Substitutions in a minibinder against a GNAT family N-acetyltransferase

A methionine in a proline-containing loop marks the binding site on this GNAT family N-acetyltransferase from Alphaproteobacteria, with the target's N-terminus and several strands nearby. All structures and binding effects described here were computed, and none was measured in a laboratory.

Target sequence: MAFDFQPTLTGELIALSPATEADFEPLFAVASDPELWRQHTAKDRWQRDVFRANFDGAFEDQGGMVARELATGEVVGFSRFSQMFPGPDDMEIGWTFLARRLWGGKYNRDMKRSMLAHVLAEFPRAMFRIAEDNPRSRRAMEKIGGELTDWRGTVEYGGVSHPYLAYEVTRETFAGWDD

Starting binder, 65 residues: SVSFATRARRQLKLMRAYIRYLRDGPSSFSKEYFDSPDELLEVIQREFAEFTPDQQREILDRLRQ

Backbone model:
């Protein structure tokens, strides 16, 4: 009856499954691309030790899911659910990345459709924290109908506070995904 | 509707983070989700109050294990 934080979800283009230690090397092969992180707060996450710390951190919380491209079977990314923020009726989706060759929207939309269906079966909304100065991620949220909320906050990284915004996708927004 | 099992999991996670802070000191506190231990405690107290007495008892029993 509890929410499953590491489900197996199969979309049309992307399959998600519980990430394990065995997924570290395939995930790092994707993440070791500096261009993937250029607009992210963690611009150095392409480095093995930095990525290792990030990967291990997900398992200290609620774990995460490895994304595989259905057409090739290749590991192409990662995402996770977190219930620490903002409140008890919200589920955060984050720590998301996809291989650069899959950028453009359709893979992200497919992956998010699976994740949102899972969240919104139990929670009234999904939340996404995005750095104020990350235009790629903000545009990606807008493409899937995410709406900017009034929430404003910060994330500490490298001893610096970075301004963050929160986007929401509600059941009503998700029901309208028949575009 | 968020199930009791799911809400209790969040409550326990928040409480355990605060207990870890009390036992291990400021270096154990992450600012990723809350700006201060006081803010975390306020959230813990506010959300705990929304459980029924039986639910509160179960959460506290699980916390002590």
């Amino acid at each position: 009856m509890a929410f499953d934080f590491q489900p197996t979800l199969t979309g049309e283009l992307i399959a998600l499954s519980p990430a394990t230690e065995a997924d570290f090397e395939p995930l790092f092969a994707v993440a070791s691309d500096p261009e993937l992180w250029r607009q992210h707060t963690a611009k150095d996450r392409w480095q093995r030790d930095v990525f290792r710390a990030n990967f291990d951190g997900a398992f200290e919380d609620q774990g995460g899911m490895v994304a595989r491209e259905l057409a090739t079977g290749e590991v192409v990314g990662f995402s996770r659910f977190s219930q620490m923020f903002p409140g008890p009726d919200d589920m955060e989706i984050g720590w998301t990345f996809l291989a650069r060759r899959l950028w453009g929207g359709k893979y992200n939309r497919d992956m998010k459709r699976s994740m949102l269906a899972h969240v919104l079966a139990e929670f009234p909304r999904a939340m996404f924290r995005i750095a104020e100065d990350n235009p790629r991620s903000r545009r990606a949220m807008e493409k899937i109908g995410g709406e900017l909320t009034d929430w404003r906050g910060t994330v500490e990284y490298g001893g610096v506070s970075h301004p963050y915004l929160a986007y929401e996708v509600t059941r009503e927004t998700f029901a309208g995904w028949d575009d | 509707s968020v199930s009791f099992a799911t809400r209790a999991r969040r409550q326990l996670k928040l409480m355990r983070a605060y207990i870890r802070y009390l036992r291990d000191g400021p270096s154990s506190f992450s600012k990723e989700y809350f700006d201060s231990p006081d803010e975390l405690l306020e959230v813990i107290q506010r959300e705990f109050a929304e459980f029924t007495p039986d639910q509160q008892r179960e959460i506290l029993d699980r916390l002590r294990q």

In the starting model, the binder's N-terminus and first helix lay against target residues Met1 to Phe5, Glu122, Phe123 and the loop from Gln83 to Pro88. Binder Tyr33, in a loop, also met target Met84, and the second helix reached target Pro88. Each round modified the best design so far; all substitutions were in the binder.

Round 1. Y33Q with E47D ranked far worse than the start. Binder Tyr33 had packed against target Met84, Phe85 and Arg129 and hydrogen-bonded to Arg80 and Ser82, while Glu47, in the second helix, had rested on target Pro88. No reliable pose emerged, and losing the aromatic ring was one plausible cause.

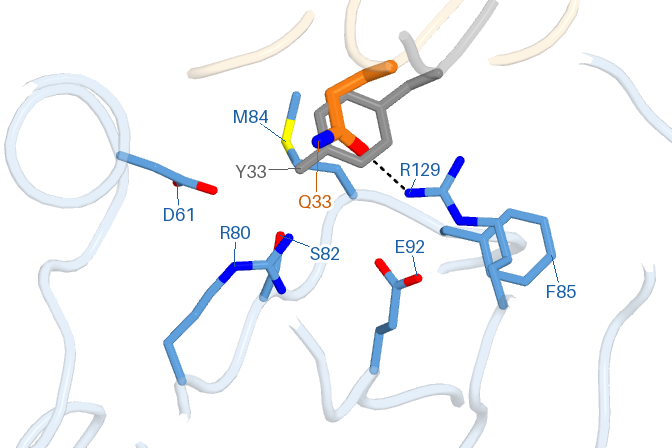
Y33Q near target Met84, Phe85 and Arg129, with the old side chain gray, the new one orange and target residues blue. Throughout, dashed lines are the polar contacts of just the one model drawn; the text follows the consensus of the predictions, so the two can differ.

Round 2. V2I and S3G, in the N-terminal loop, gave a predicted loss. Binder Val2 had contacted target Phe123, and Ser3 had hydrogen-bonded to Glu122 and the Met1 backbone. Glycine lacks the hydroxyl and adds flexibility, which may have loosened this end, but the pose was uncertain.

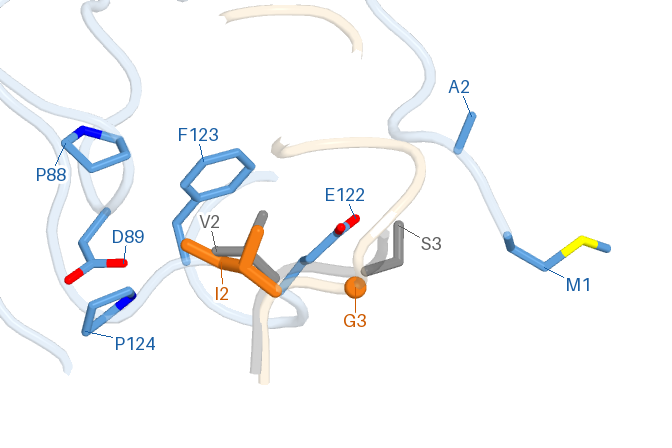
V2I and S3G near target Met1, Glu122 and Phe123.

Round 3. V2M with E47M was predicted to be highly damaging. Flexible methionines replaced the branched valine beside target Phe123 and the acid beside target Pro88. Without a dependable pose, neither could be singled out.

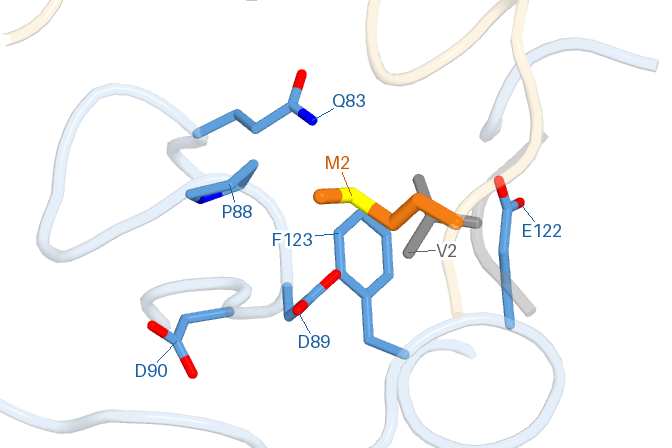
V2M, overlaid on the earlier design's pose, near target Glu122 and Phe123.

Round 4. K13L with Y33F was predicted to be tolerated, ranking about level with the start, which was retained. In the first helix, Leu13 traded the lysine's salt bridge to target Asp61 and contact with Met84 for packing against Gln62. Phe33 lost the tyrosine's hydrogen bonds but kept its packing and added target Ser82 and Trp95. Binder Glu32 exchanged its Arg129 salt bridge for a hydrogen bond to Trp95. The ring seemed more important than the hydroxyl, although opposing effects may have cancelled.

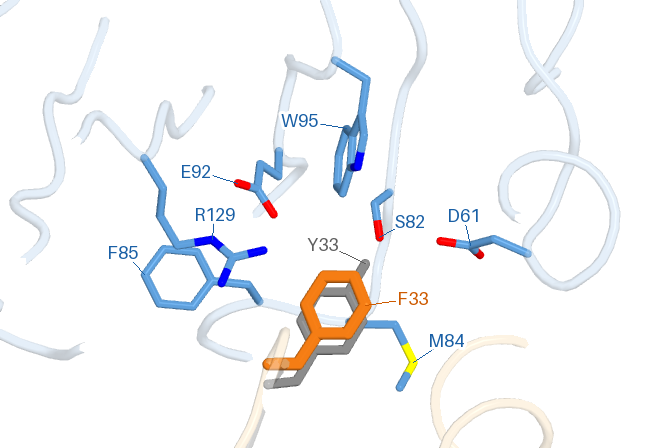
Y33F among target Met84, Phe85, Trp95 and Arg129.

Round 5. D35M with E47Q ranked far worse. Binder Asp35, in a loop, had no stable target contact, and glutamine preserved the length of Glu47 beside target Pro88. Both removed a negative charge, but the variant could not be placed reliably and the old contacts offered no clear explanation.

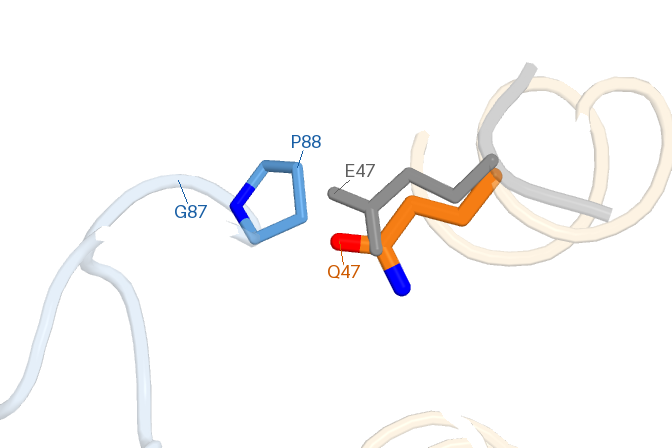
E47Q near target Gly87 and Pro88.

Round 6. V2I, R20K and K31R produced a predicted gain and were carried forward. The larger Ile2 kept target Phe123 and also reached Asp89 and Glu122. Lys20, in the first helix, stayed free of the target, while loop residue 31 moved from grazing target Glu156 to grazing Thr154. Fuller N-terminal packing may have helped, though it was not isolated; the result made S3G the likelier liability in round 2.

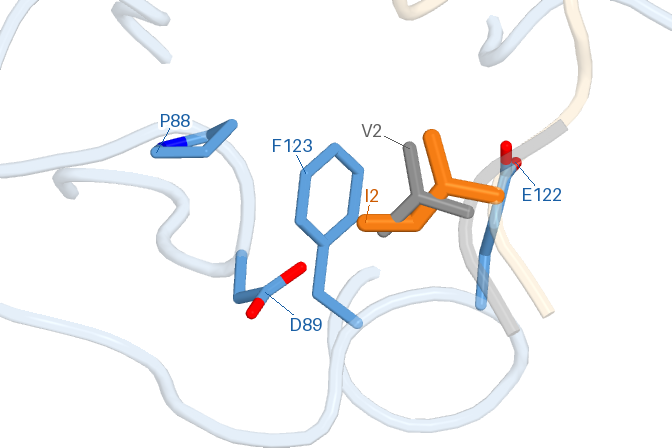
V2I beside target Asp89, Glu122 and Phe123.

Round 7. T6S, A17K and D61E were predicted to diminish binding sharply relative to the round 6 design. In the first helix, Ser6 kept hydrogen bonds to target Gln83 and Glu122 but lost the threonine's packing against Phe3 and Phe123 and its bond to the Phe3 backbone. Lys17, in the same helix, only brushed target Met84, and binder Glu61, in the third, made no stable contact. Despite new links from binder Glu32 and Tyr33 to target Arg80, the missing methyl group probably mattered.

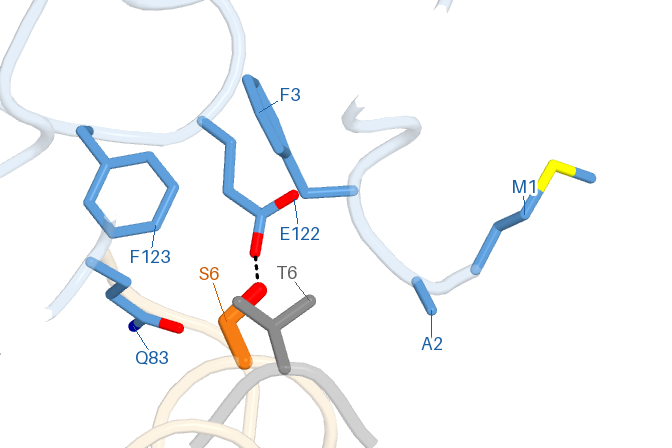
T6S near target Phe3, Glu122 and Phe123.

Round 8. S3D, R7E and F34M brought a large predicted loss, with no trustworthy pose. Binder Ser3 had bonded to target Met1 and Glu122, whereas Arg7, in the first helix, and Phe34, in the loop, had only skimmed Gln83 and Met84, respectively. Added negative charge near target Glu122 may have been repulsive.

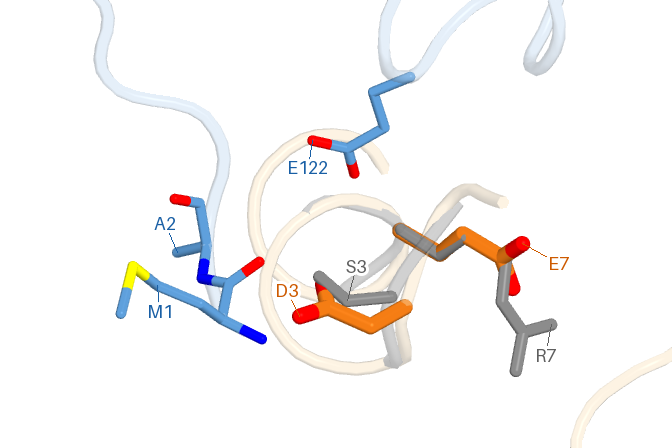
S3D and R7E, overlaid on the earlier design's pose, with target Met1, Ala2 and Glu122.

Round 9. A5P with E47D ranked worse. Pro5 preserved the alanine's contact with target Ala2, but the shorter Asp47 hardly reached Pro88, and binder Arg10 lost its hydrogen bond to the target Met84 backbone. Proline may also have strained the beginning of the first helix.

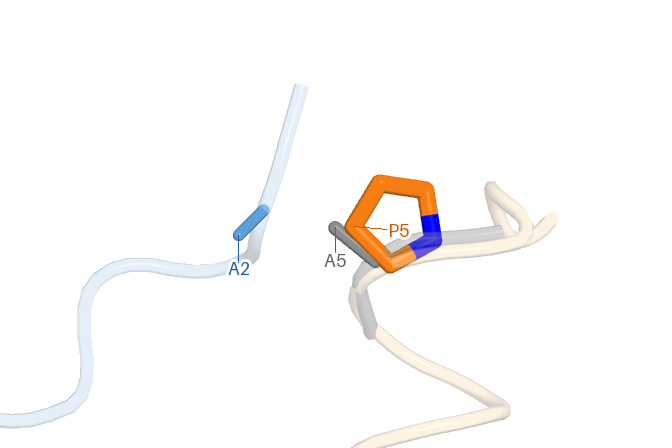
A5P beside target Ala2.

Round 10. R10Y with E47D was predicted to be severely damaging, and the pose became uncertain. From the first helix, binder Arg10 had hydrogen-bonded to the backbone of target Gln83 and Met84 and packed against Gln83, Gly87 and Pro88, the last shared with Glu47. Tyrosine probably could not replace a flexible side chain so well suited to backbone carbonyls.

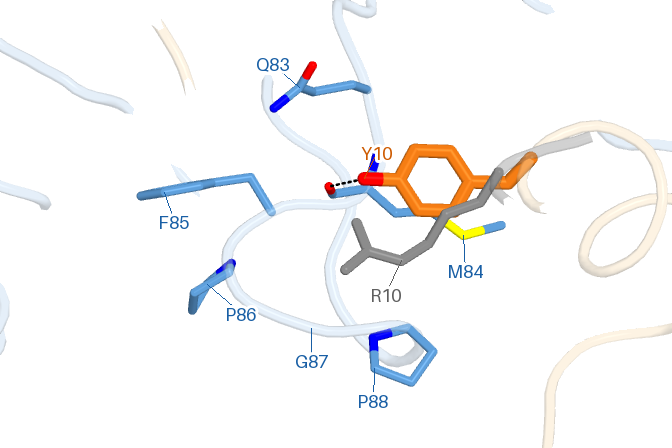
R10Y at the target loop from Gln83 to Pro88.

Round 11. R10Y, Q11M and D38E also ranked far worse, with no reliable pose. Neither Gln11, in the first helix, nor Asp38, in the second, had held a stable contact, which again implicated the loss of Arg10 from the target loop.

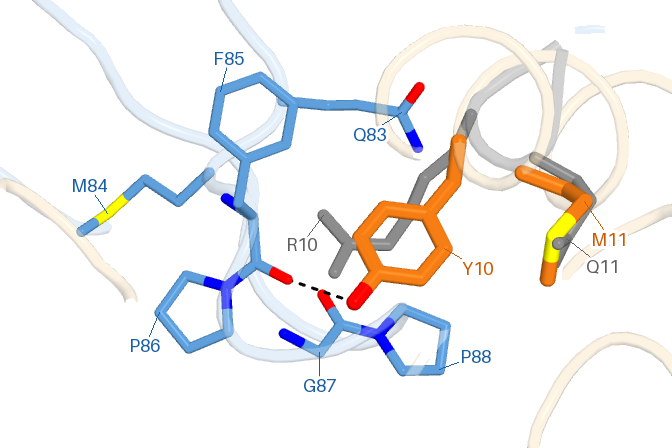
R10Y and Q11M with target Gln83, Met84 and Pro88.

Round 12. E47D with D54E gave a predicted loss. Asp47 still packed against target Pro88, and residue 54, in the third helix, remained without stable contact. Binder Tyr33 gained a hydrogen bond to target Arg80, while Arg10 lost its bond to Met84. These small shifts did not clearly explain the result.

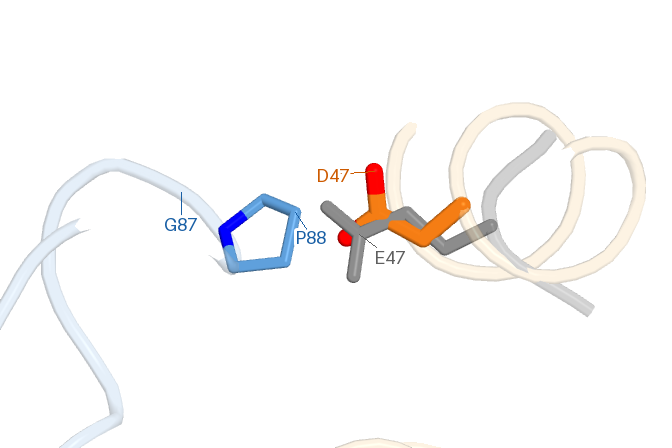
E47D beside target Gly87 and Pro88.

Round 13. R9V, R10I and Y33I were predicted to diminish binding greatly. Binder Arg9, in the first helix, had lain against target Phe5 and Gln62. The short, branched replacements presumably lacked its reach, the hydrogen bonds of Arg10 and the flat face of Tyr33, but no dependable pose was available to confirm this.

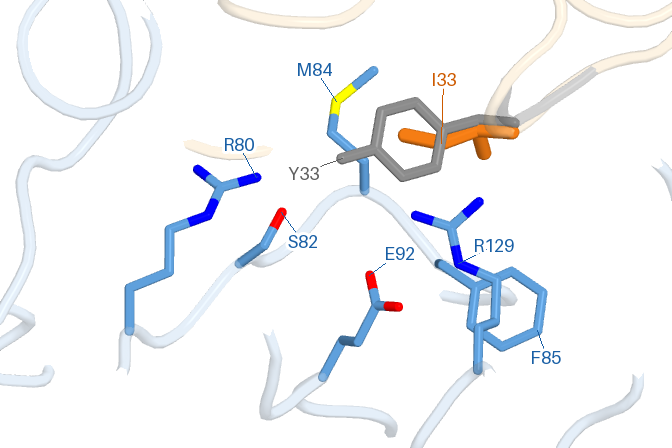
Y33I, overlaid on the earlier design's pose, near target Met84, Phe85 and Arg129.

Round 14. S1K with Y33Q ranked worse. The terminal Lys1, like the serine, only grazed target Glu122. Gln33 retained Met84 but lost Phe85, Arg129 and the hydrogen bond to Ser82, and binder Glu32 lost its Arg129 salt bridge. Glutamine apparently covered too little of the surface that a ring had filled.

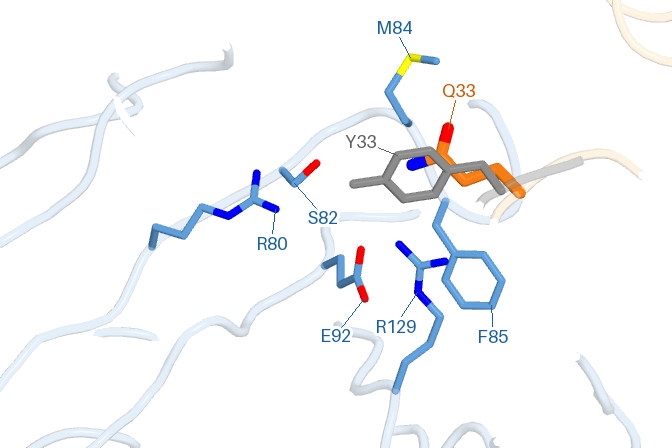
Y33Q near target Ser82, Met84, Phe85 and Arg129.

Round 15. A large predicted loss followed S3R, R7V and R9Y. Arg3 kept its backbone bond to target Glu122 but lost the serine's bond to Met1. Val7 touched Gln83 and Pro88 lightly, and Tyr9 kept Gln62 but lost Phe5. A new bond from binder Arg10 to the target Pro86 backbone apparently did not offset the looser hold on the target's N-terminus.

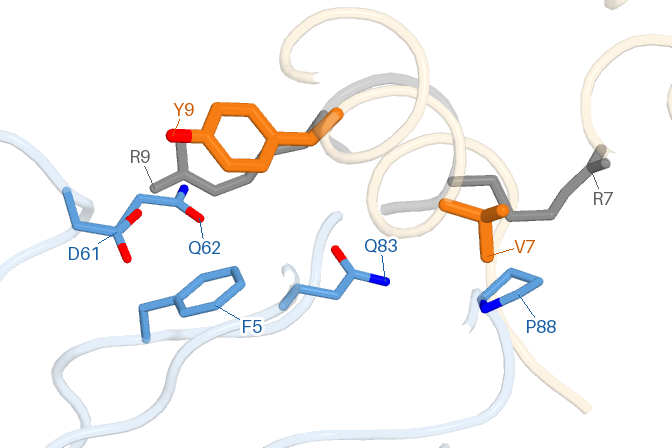
R9Y and R7V with target Phe5, Gln62, Gln83 and Pro88.

Round 16. R10E with Y33H ranked far worse and gave no credible pose. Glutamate could not donate the arginine's hydrogen bonds to the target backbone, and histidine offered Met84 and Phe85 a smaller, more polar ring. Either could have contributed.

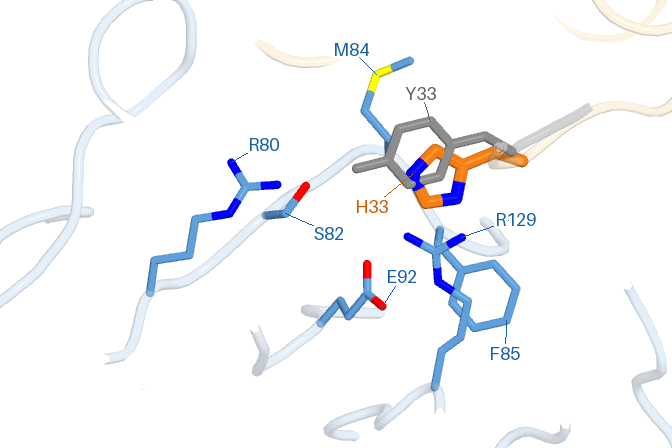
Y33H, overlaid on the earlier design's pose, near target Met84, Phe85 and Arg129.

Round 17. D35K with E47D was predicted to boost binding substantially and became the best design so far. Lys35 made no stable contact, and Asp47 still packed against target Pro88. Binder Arg10 shifted its hydrogen bonds from the backbone of target Gln83 and Met84 to that of Phe85 and Pro86. Binder Arg31 gained a backbone-to-backbone bond with target Thr154, while Thr6 lost its bond to Gln83. Since E47D had previously accompanied only losses, the charge reversal at 35 may have helped indirectly, though it was never tested alone.

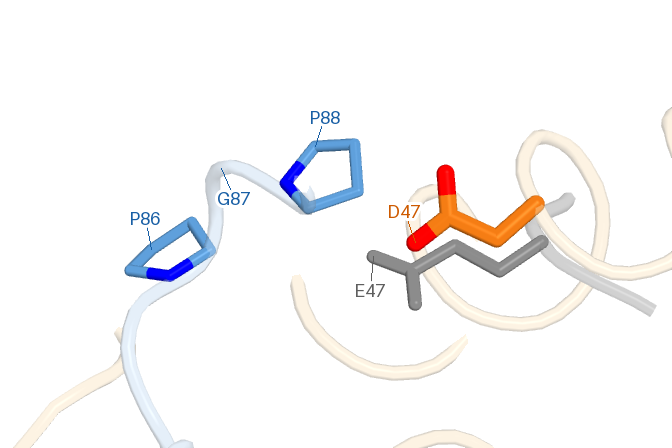
E47D near target Pro86, Gly87 and Pro88.

Round 18. I2V, R10W and R31K ranked far worse than the round 17 design, leaving no reliable pose. Two substitutions restored starting residues, near target Phe123 and Thr154. The bulky tryptophan was the likelier cause, as it could hardly reproduce the arginine's bonds to target Phe85 and Pro86.

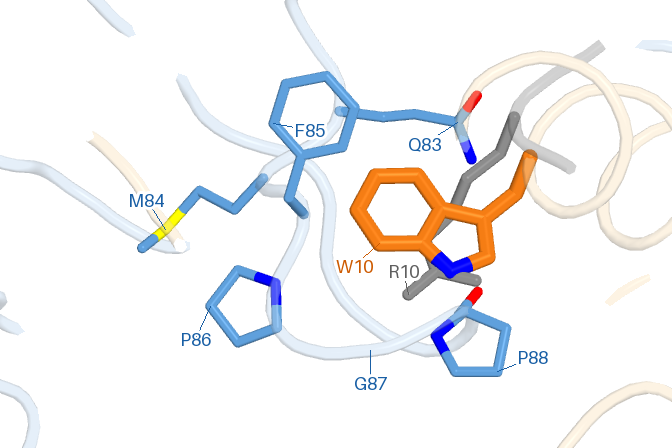
R10W at the target loop from Gln83 to Pro88.

The round 17 design was best overall. It carried V2I, R20K, K31R, D35K and E47D, ranked far better than the start and had a confidently predicted interface.

Final binder: SISFATRARRQLKLMRAYIKYLRDGPSSFSREYFKSPDELLEVIQRDFAEFTPDQQREILDRLRQ

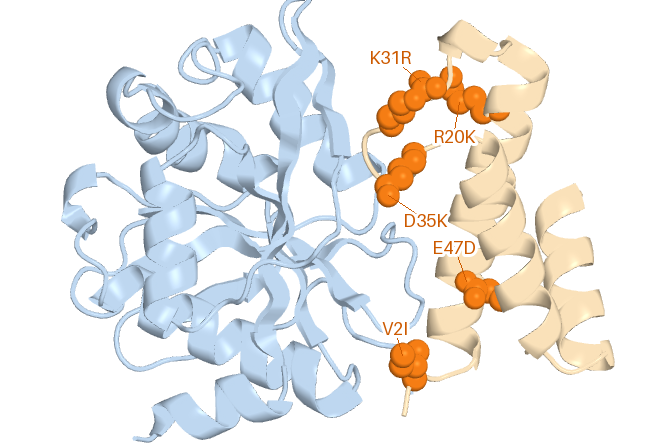
The final complex, with the target pale blue, the binder pale orange and side chains that differ from the start as orange spheres.

For this target, the predictions favor arginine at binder position 10, bonding to the loop backbone, and an aromatic ring at 33 against target Met84, Phe85 and Arg129. Tyrosine there also hydrogen-bonded to Glu92 and Arg129 in the final model, though phenylalanine appeared tolerated. Toward the target's N-terminus and Phe123, they favor a branched hydrophobic residue at 2, serine at 3, threonine at 6 and a long arginine at 9. Binder Leu14 and Lys13 covered target Met84, Lys13 and Glu32 formed salt bridges with target Asp61 and Arg129, and Phe34, Val43 and Arg46 met target Pro86. Lysine at 35 and aspartate at 47 were favored as a pair. The predictions argue against replacing Arg10, removing the ring at 33, trimming Thr6 or adding acids near target Glu122, with the caution that every substitution was assessed alongside others.